Researcher: The target is an MltR family transcriptional regulator: MSENGQTRETVPFEVPHPHLKEFLEFLPELNKESDRGMVLIATSYLDELLKRVLLSFFREDRASEILVEGFNAPLGSFSTRIVACTALGLINDHERQEADCVRKIRNHFAHNVHVTFEDRNIKDLCSNLKMAAQPYGDIVVSARGLFSTASVGLIMSLTNRPTYVSRKRLKAVEWQR

The starting minibinder is: SVEAFKEAIAIMKEHIEFLWGDFLRVEAAGEGDVEAQKEELRKEYLQMLYDKLKSEGTSDWIKIFITQLFDKLTQ

Predicted structure:
């Protein structure tokens, strides 16, 4: 890294990654949360991404908004959005399996006031997460670490997905007669 | 701890920016196996990033997040 009279080149982070600003601002907030808070916030972010994927694929129409957004939308929940994205081929089987595992963990934290990442059944669910970080150096990855890094890995996989699926956005079919 | 995470993100972004600069240098030189050279550089920067975070006393939690992000952003 020595200089020899030439300016060392860098590439500003935002040039190749203009979409990551919100995500990188979100990420430190995960660190400050209780176990329950972190789980609920991470899954809410993922759910919002799935909403964006669906709205990017469905026709630009009020019917699509009614279907996907709002209080009583048929595809307005995390579970129904995972199913819809899978059925439409907008997420692959690995992404679906990971999202389902994340959802099961979230459901435990949502329904039980005493759940923590120290519970055996939570540890077992976290051990099934395939997108979780591998240990690096001397770091041991806790169940909370498995969950948070897998959730982040899945979010990163889906960050640009709305853009990609929008290229194949559905159009009204012109039926004869 | 929010501030510690923000500082670690800034450190990561700096390492990535220099790595991409070195990618441009290696690509411009065009000598030998460019993709192998880039992968070796990526590994070197990952290790430097980890060592920097360790020297700063960064928690294991933040270190694992930041190294994972580095891997995903530099692939």
């Amino acid at each position: 890294m020595s200089e020899n009279g030439q300016t060392r080149e860098t590439v500003p982070f935002e040039v190749p990654h203009p979409h990551l600003k919100e995500f990188l601002e979100f990420l430190p907030e995960l660190n400050k949360e209780s176990d329950r808070g972190m789980v609920l916030i991470a899954t809410s972010y993922l759910d919002e991404l799935l909403k964006r994927v669906l709205l990017s694929f469905f026709r630009e129409d009020r019917a699509s908004e009614i279907l996907v957004e709002g209080f009583n939308a048929p595809l307005g929940s995390f579970s129904t959005r995972i199913v819809a994205c899978t059925a439409l081929g907008l997420i692959n089987d690995h992404e679906r399996q990971e999202a389902d595992c994340v959802r099961k963990i979230r459901n435990h934290f949502a329904h039980n006031v005493h759940v923590t990442f120290e519970d055996r059944n939570i540890k077992d669910l976290c051990s099934n997460l395939k997108m979780a970080a591998q240990p690096y150096g001397d770091i041991v990855v806790s169940a909370r670490g498995l969950f948070s890094t897998a959730s982040v890995g899945l979010i990163m996989s889906l960050t640009n997905r709305p853009t990609y699926v929008s290229r194949k956005r559905l159009k009204a079919v012109e039926w004869q007669r | 701890s929010v501030e510690a995470f923000k500082e670690a993100i800034a450190i990561m972004k700096e390492h990535i920016e220099f790595l991409w600069g070195d990618f441009l240098r290696v690509e411009a030189a065009g000598e030998g196996d460019v993709e192998a050279q880039k992968e070796e550089l990526r590994k070197e920067y990952l290790q430097m990033l980890y060592d920097k975070l360790k020297s700063e006393g960064t928690s294991d939690w933040i270190k694992i997040f930041i190294t994972q992000l580095f891997d995903k952003l530099t692939q």

Modeller: All structures and binding effects here are computed predictions, not experimental measurements.

Researcher: Binder Q68 hydrogen-bonds to the backbone of target M131 and T149 and touches A133 and T149. Does Q68F improve affinity?

Modeller: Yes, predicted affinity is far better, and this becomes the working design. The ring lies against target A132, A133, T149 and G153. Covering these small residues with a broad nonpolar face probably outweighs the lost hydrogen bonds.

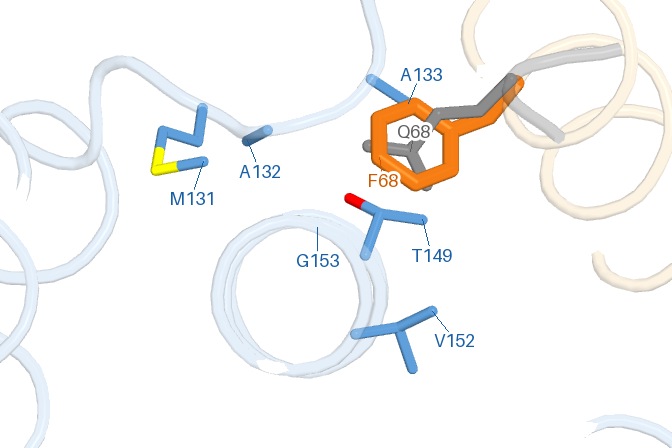
Q68F near target M131, A133 and T149, with the old side chain gray, the new one orange and target residues blue. Dashes in these pictures mark polar contacts in a single prediction; a bond that most other predictions lack is treated as absent in the text.

Researcher: Binder W20 rests against target V11, F13, P16 and H17. Is binding stronger or weaker with W20M?

Modeller: Neither; it is predicted to be about equal, so W20 stays. Methionine reaches only target V11, while binder L73 gains a backbone hydrogen bond to target H17. The large ring seems dispensable.

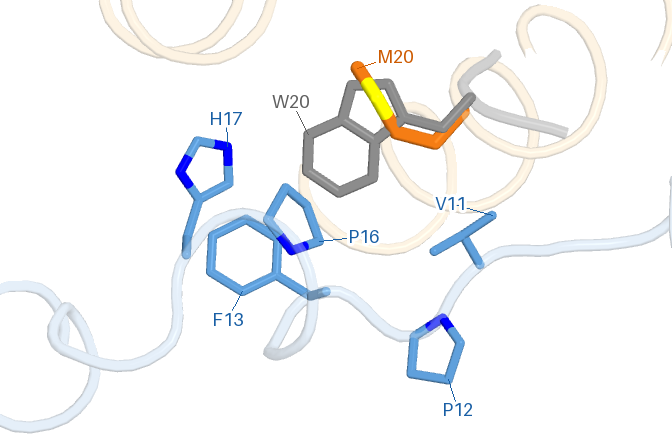
W20M beside target V11, F13, P16 and H17.

Researcher: Binder F5, in the first helix, meets target L27, P28 and N31. Is F5H worth synthesizing for tighter binding?

Modeller: No, it is expected to bind far worse. The mutant has no reliable placement on the target, perhaps because polar histidine suits this largely nonpolar patch poorly.

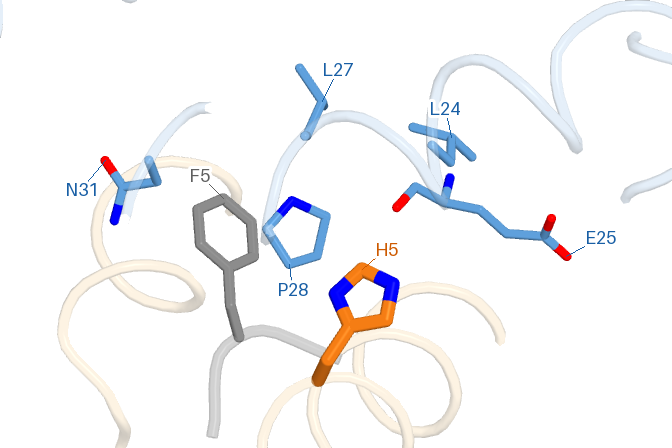
F5H overlaid on the earlier pose, near target L27, P28 and N31.

Researcher: Binder L46, in the second helix, leans on target Y136. Is L46Q a stronger binder?

Modeller: No, it is modelled to bind about as well. Glutamine still touches Y136, so that contact apparently does not require leucine.

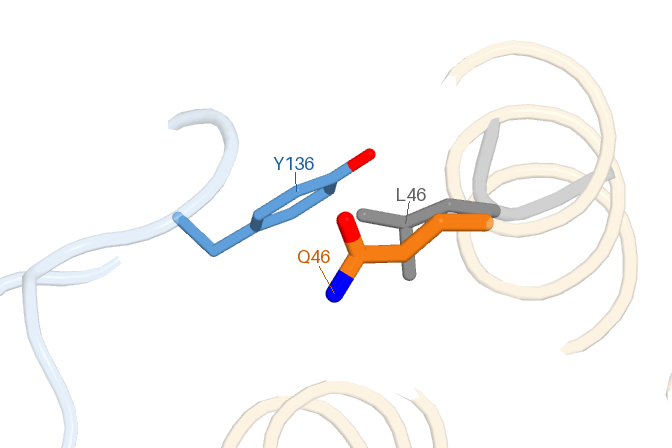
L46Q beside target Y136.

Researcher: Binder T67, in the third helix, only grazes target Y136. Does T67F give better affinity than the working design has?

Modeller: No, predicted affinity is far poorer, and no dependable bound arrangement emerges. There may be too little room for a ring beside this target loop.

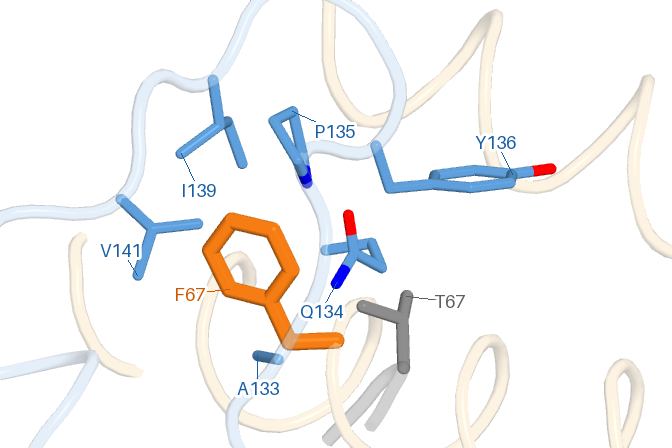
T67F overlaid on the earlier pose, near target P135, Y136 and I139.

Researcher: Binder K54 is just within reach of target D138. Does K54Y make binding stronger or weaker?

Modeller: Far weaker, by prediction. Tyrosine finds no lasting partner and the binder shifts: its V2 leaves target P28 and K32, and its I9 leaves P28. A flexible positive side chain may suit the acidic neighbour better than a bulky ring.

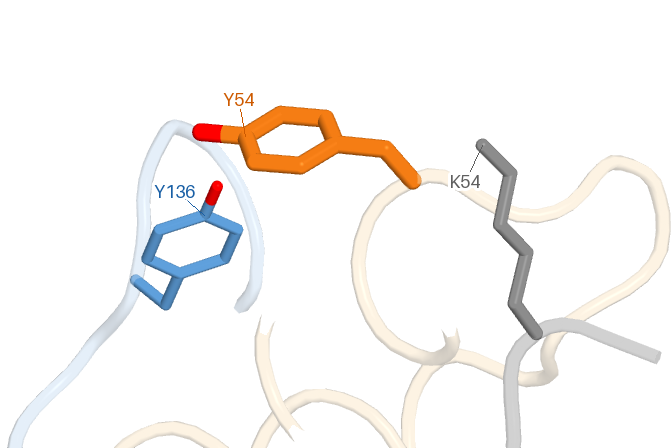
K54Y near target Y136, with the old binder overlaid on the new pose.

Researcher: Binder K63 lies against target I139. Is K63I worth making for tighter binding?

Modeller: Yes, likely so: predicted binding improves, and the working design now carries Q68F+K63I. Isoleucine touches the same I139, and a branched hydrocarbon probably matches it better than charged lysine does.

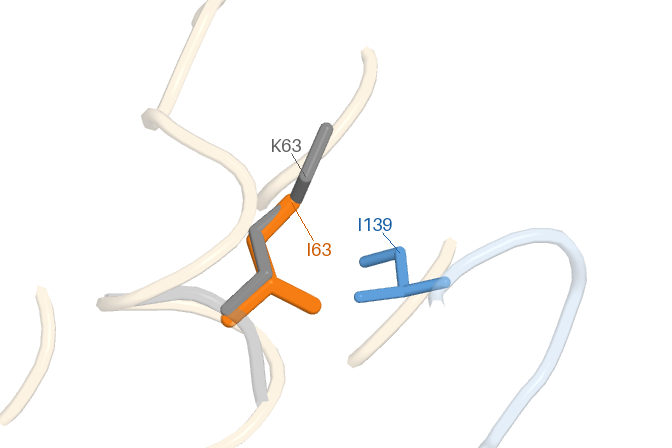
K63I beside target I139.

Researcher: Binder Y50 covers target Y136, G137 and I139 and hydrogen-bonds to D138's backbone and side chain. Is Y50N a stronger binder?

Modeller: No, it is predicted to be weaker. Asparagine keeps only Y136. Binder L46 and Q47 lose that target residue, although binder K54 picks it up. Asparagine is probably too short to span the loop as tyrosine does.

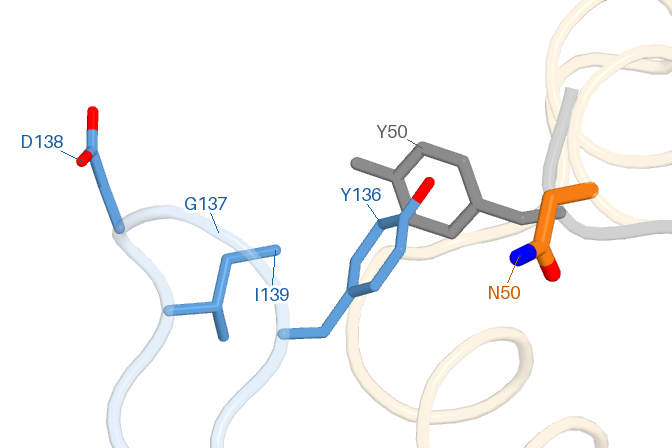
Y50N beside target Y136, G137, D138 and I139.

Researcher: Binder Y50 holds that loop, and binder F68 covers target A132, A133, T149 and G153. Does Y50K+F68T improve affinity?

Modeller: No, computed affinity is far poorer, and the binder cannot be placed with confidence. Removing two aromatic surfaces plausibly explains it, but their shares cannot be separated.

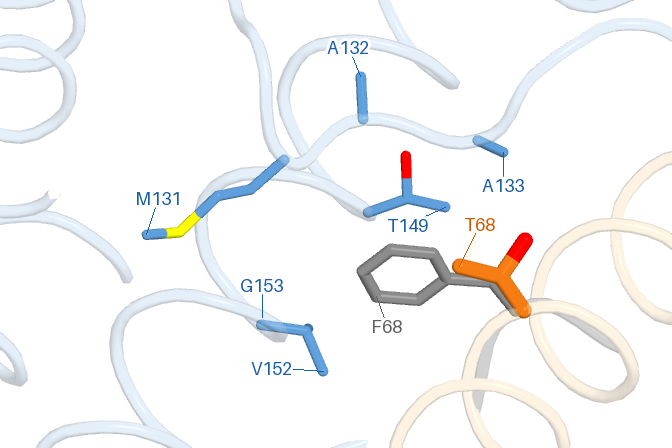
F68T near target A132, A133, T149 and G153.

Researcher: Binder E17 touches target V11, P12 and F13, hydrogen-bonds to the V11 and F13 backbones, and sits near negatively charged E14. Stronger or weaker with E17K?

Modeller: Neither; the prediction is about equal. Lysine keeps the backbone-to-backbone bond with target V11 and touches T10 and P12, but loses F13. Relief of charge repulsion may offset that loss.

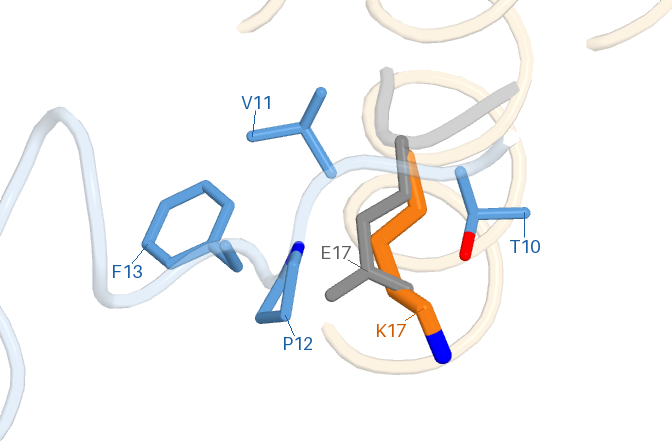
E17K beside target T10, V11, P12 and F13.

Researcher: Binder I9 touches target L24 and P28, while binder I64 nestles among target P135, Y136, I139 and V141. Is I9L+I64G worth synthesizing?

Modeller: Probably not; predicted binding looks unchanged. Leucine keeps target P28, glycine only brushes target A133 and I139, and binder D60 comes near the like-charged target D138. The contacts do not explain why losing so much packing is tolerated.

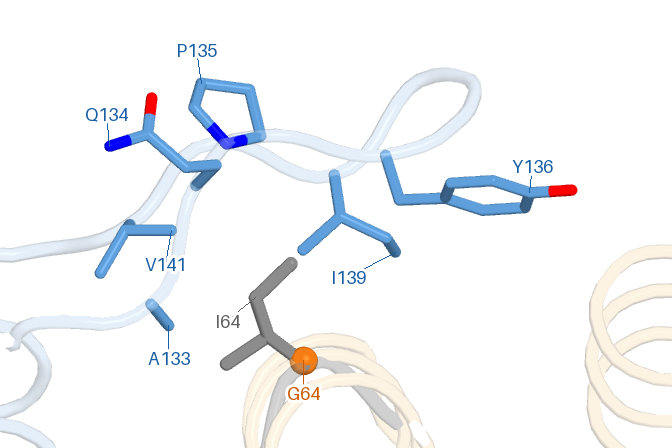
I64G near target P135, Y136, I139 and V141.

Researcher: Binder Q47 hydrogen-bonds to target Y136. Is Q47K a stronger binder?

Modeller: No, it is expected to bind about as well. Lysine hardly reaches Y136, suggesting that the hydrogen bond adds little.

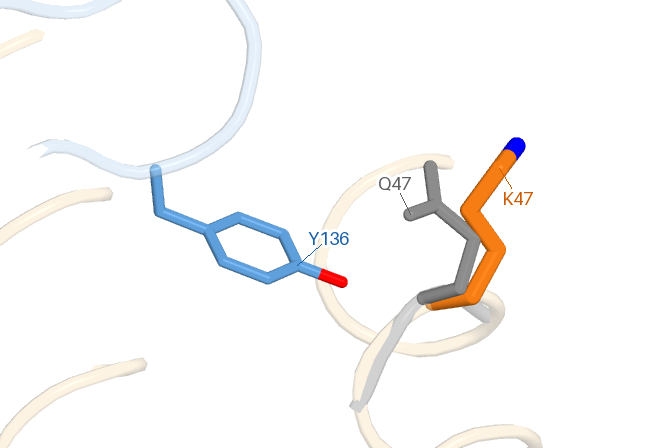
Q47K beside target Y136.

Researcher: Binder W20 still meets target V11, F13, P16 and H17, and binder F68 the patch around target A133 and T149. Does W20V+F68Q improve affinity?

Modeller: No, modelled affinity is far poorer. Valine keeps only target V11, glutamine regains its bonds to the target backbone, and binder I64 loses target P135 and Y136. Given the earlier single substitutions at these positions, losing F68 is the likelier cause, though W20V is not tested alone.

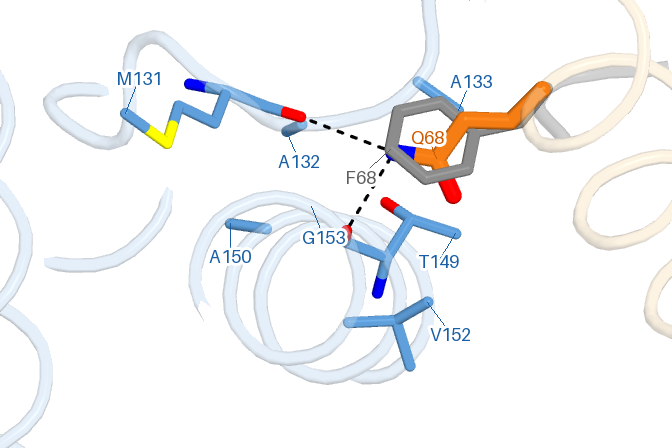
F68Q near target M131, A133, T149 and G153.

Researcher: Binder F5 sits against target L27, P28 and N31. Is binding stronger or weaker with F5M?

Modeller: Weaker, in the prediction. Methionine keeps P28 and N31 but misses L27, while binder I9 loses target L24 and binder F65 loses target N31. Together with F5H, this suggests the site prefers both phenylalanine's shape and its nonpolar character.

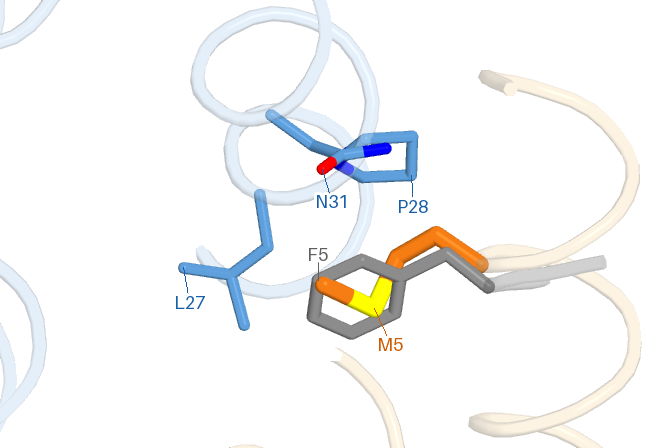
F5M beside target L27, P28 and N31.

Researcher: Binder W20 contacts target V11, F13, P16 and H17, and binder W61 touches target N31. Is W20D+W61E worth making for tighter binding?

Modeller: Yes, it is predicted to bind better, and both substitutions join the working design. Aspartate touches only target V11, while glutamate forms a salt bridge with target R144; binder F65 loses target N31. The new charge pair is a plausible reason, but neither substitution is tested alone.

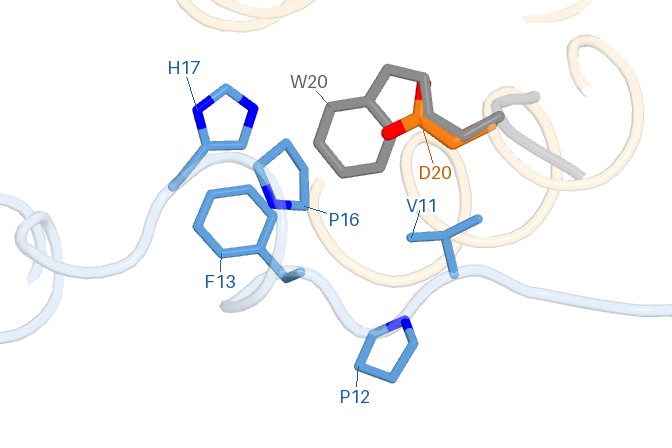
W20D beside target V11, F13, P16 and H17.

Researcher: Binder R25 skims target R8 and E9, and binder L73 sits among target F13, H17, L20 and M156. Is R25K+L73I a stronger binder?

Modeller: No, it is computed to be weaker. Lysine only skims E9, and isoleucine loses M156. Branching closer to the backbone may fit this pocket less well, although R25K could also contribute.

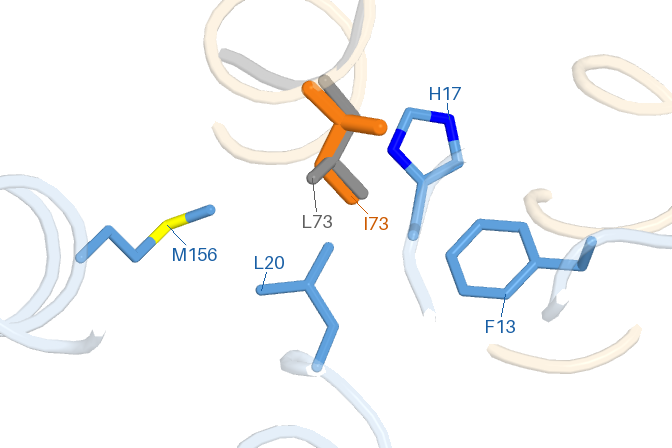
L73I among target F13, H17, L20 and M156.

Researcher: Binder K13 rests on target F13. Does K13I give better affinity than the working design has?

Modeller: No, predicted affinity is about equal, so K13 stays. Isoleucine touches target F13 and K21. Binder L69 and L73 gain contacts with target L24 and H17 respectively, while binder K72 loses target M156, and these changes may cancel out.

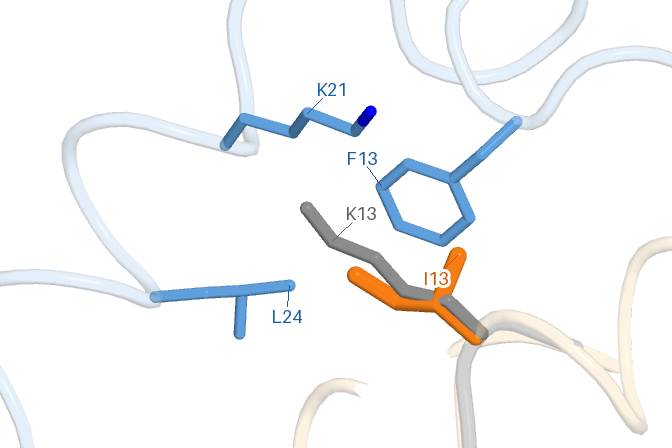
K13I near target F13, K21 and L24.

Researcher: Which design is best overall?

Modeller: The one carrying W20D+W61E+K63I+Q68F, which has a confidently modelled interface and is predicted to bind far better than the start: SVEAFKEAIAIMKEHIEFLDGDFLRVEAAGEGDVEAQKEELRKEYLQMLYDKLKSEGTSDEIIIFITFLFDKLTQ

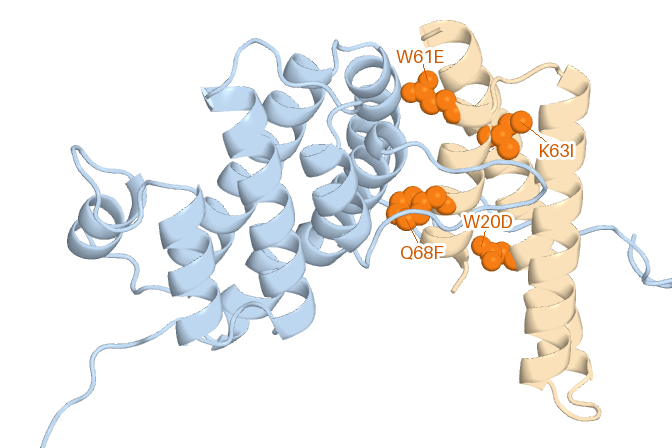
The final complex, with the target pale blue, the binder pale orange and side chains that differ from the start as orange spheres.

Researcher: What does this target want from a binder?

Modeller: The predictions favor aromatic side chains at three binder positions: F68 over the small target residues around A133 and T149, F5 against target L27 and P28, and Y50 across the target's Y136 loop, hydrogen-bonding to D138. They also favor nonpolar isoleucine at binder position 63, facing target I139. Binder E61, opposite target R144, is favored together with D20, and keeping binder L73 near target M156 looks prudent, though both lessons rest on paired substitutions.

Binder positions 13, 17, 20, 46 and 47 tolerate the single substitutions tried, as 9 and 64 do their joint change, so a visible contact need not be an important one. The predictions argue against smaller or more polar replacements for the three aromatics, and against bulky rings at binder positions 54 and 67, beside the target's Y136 loop.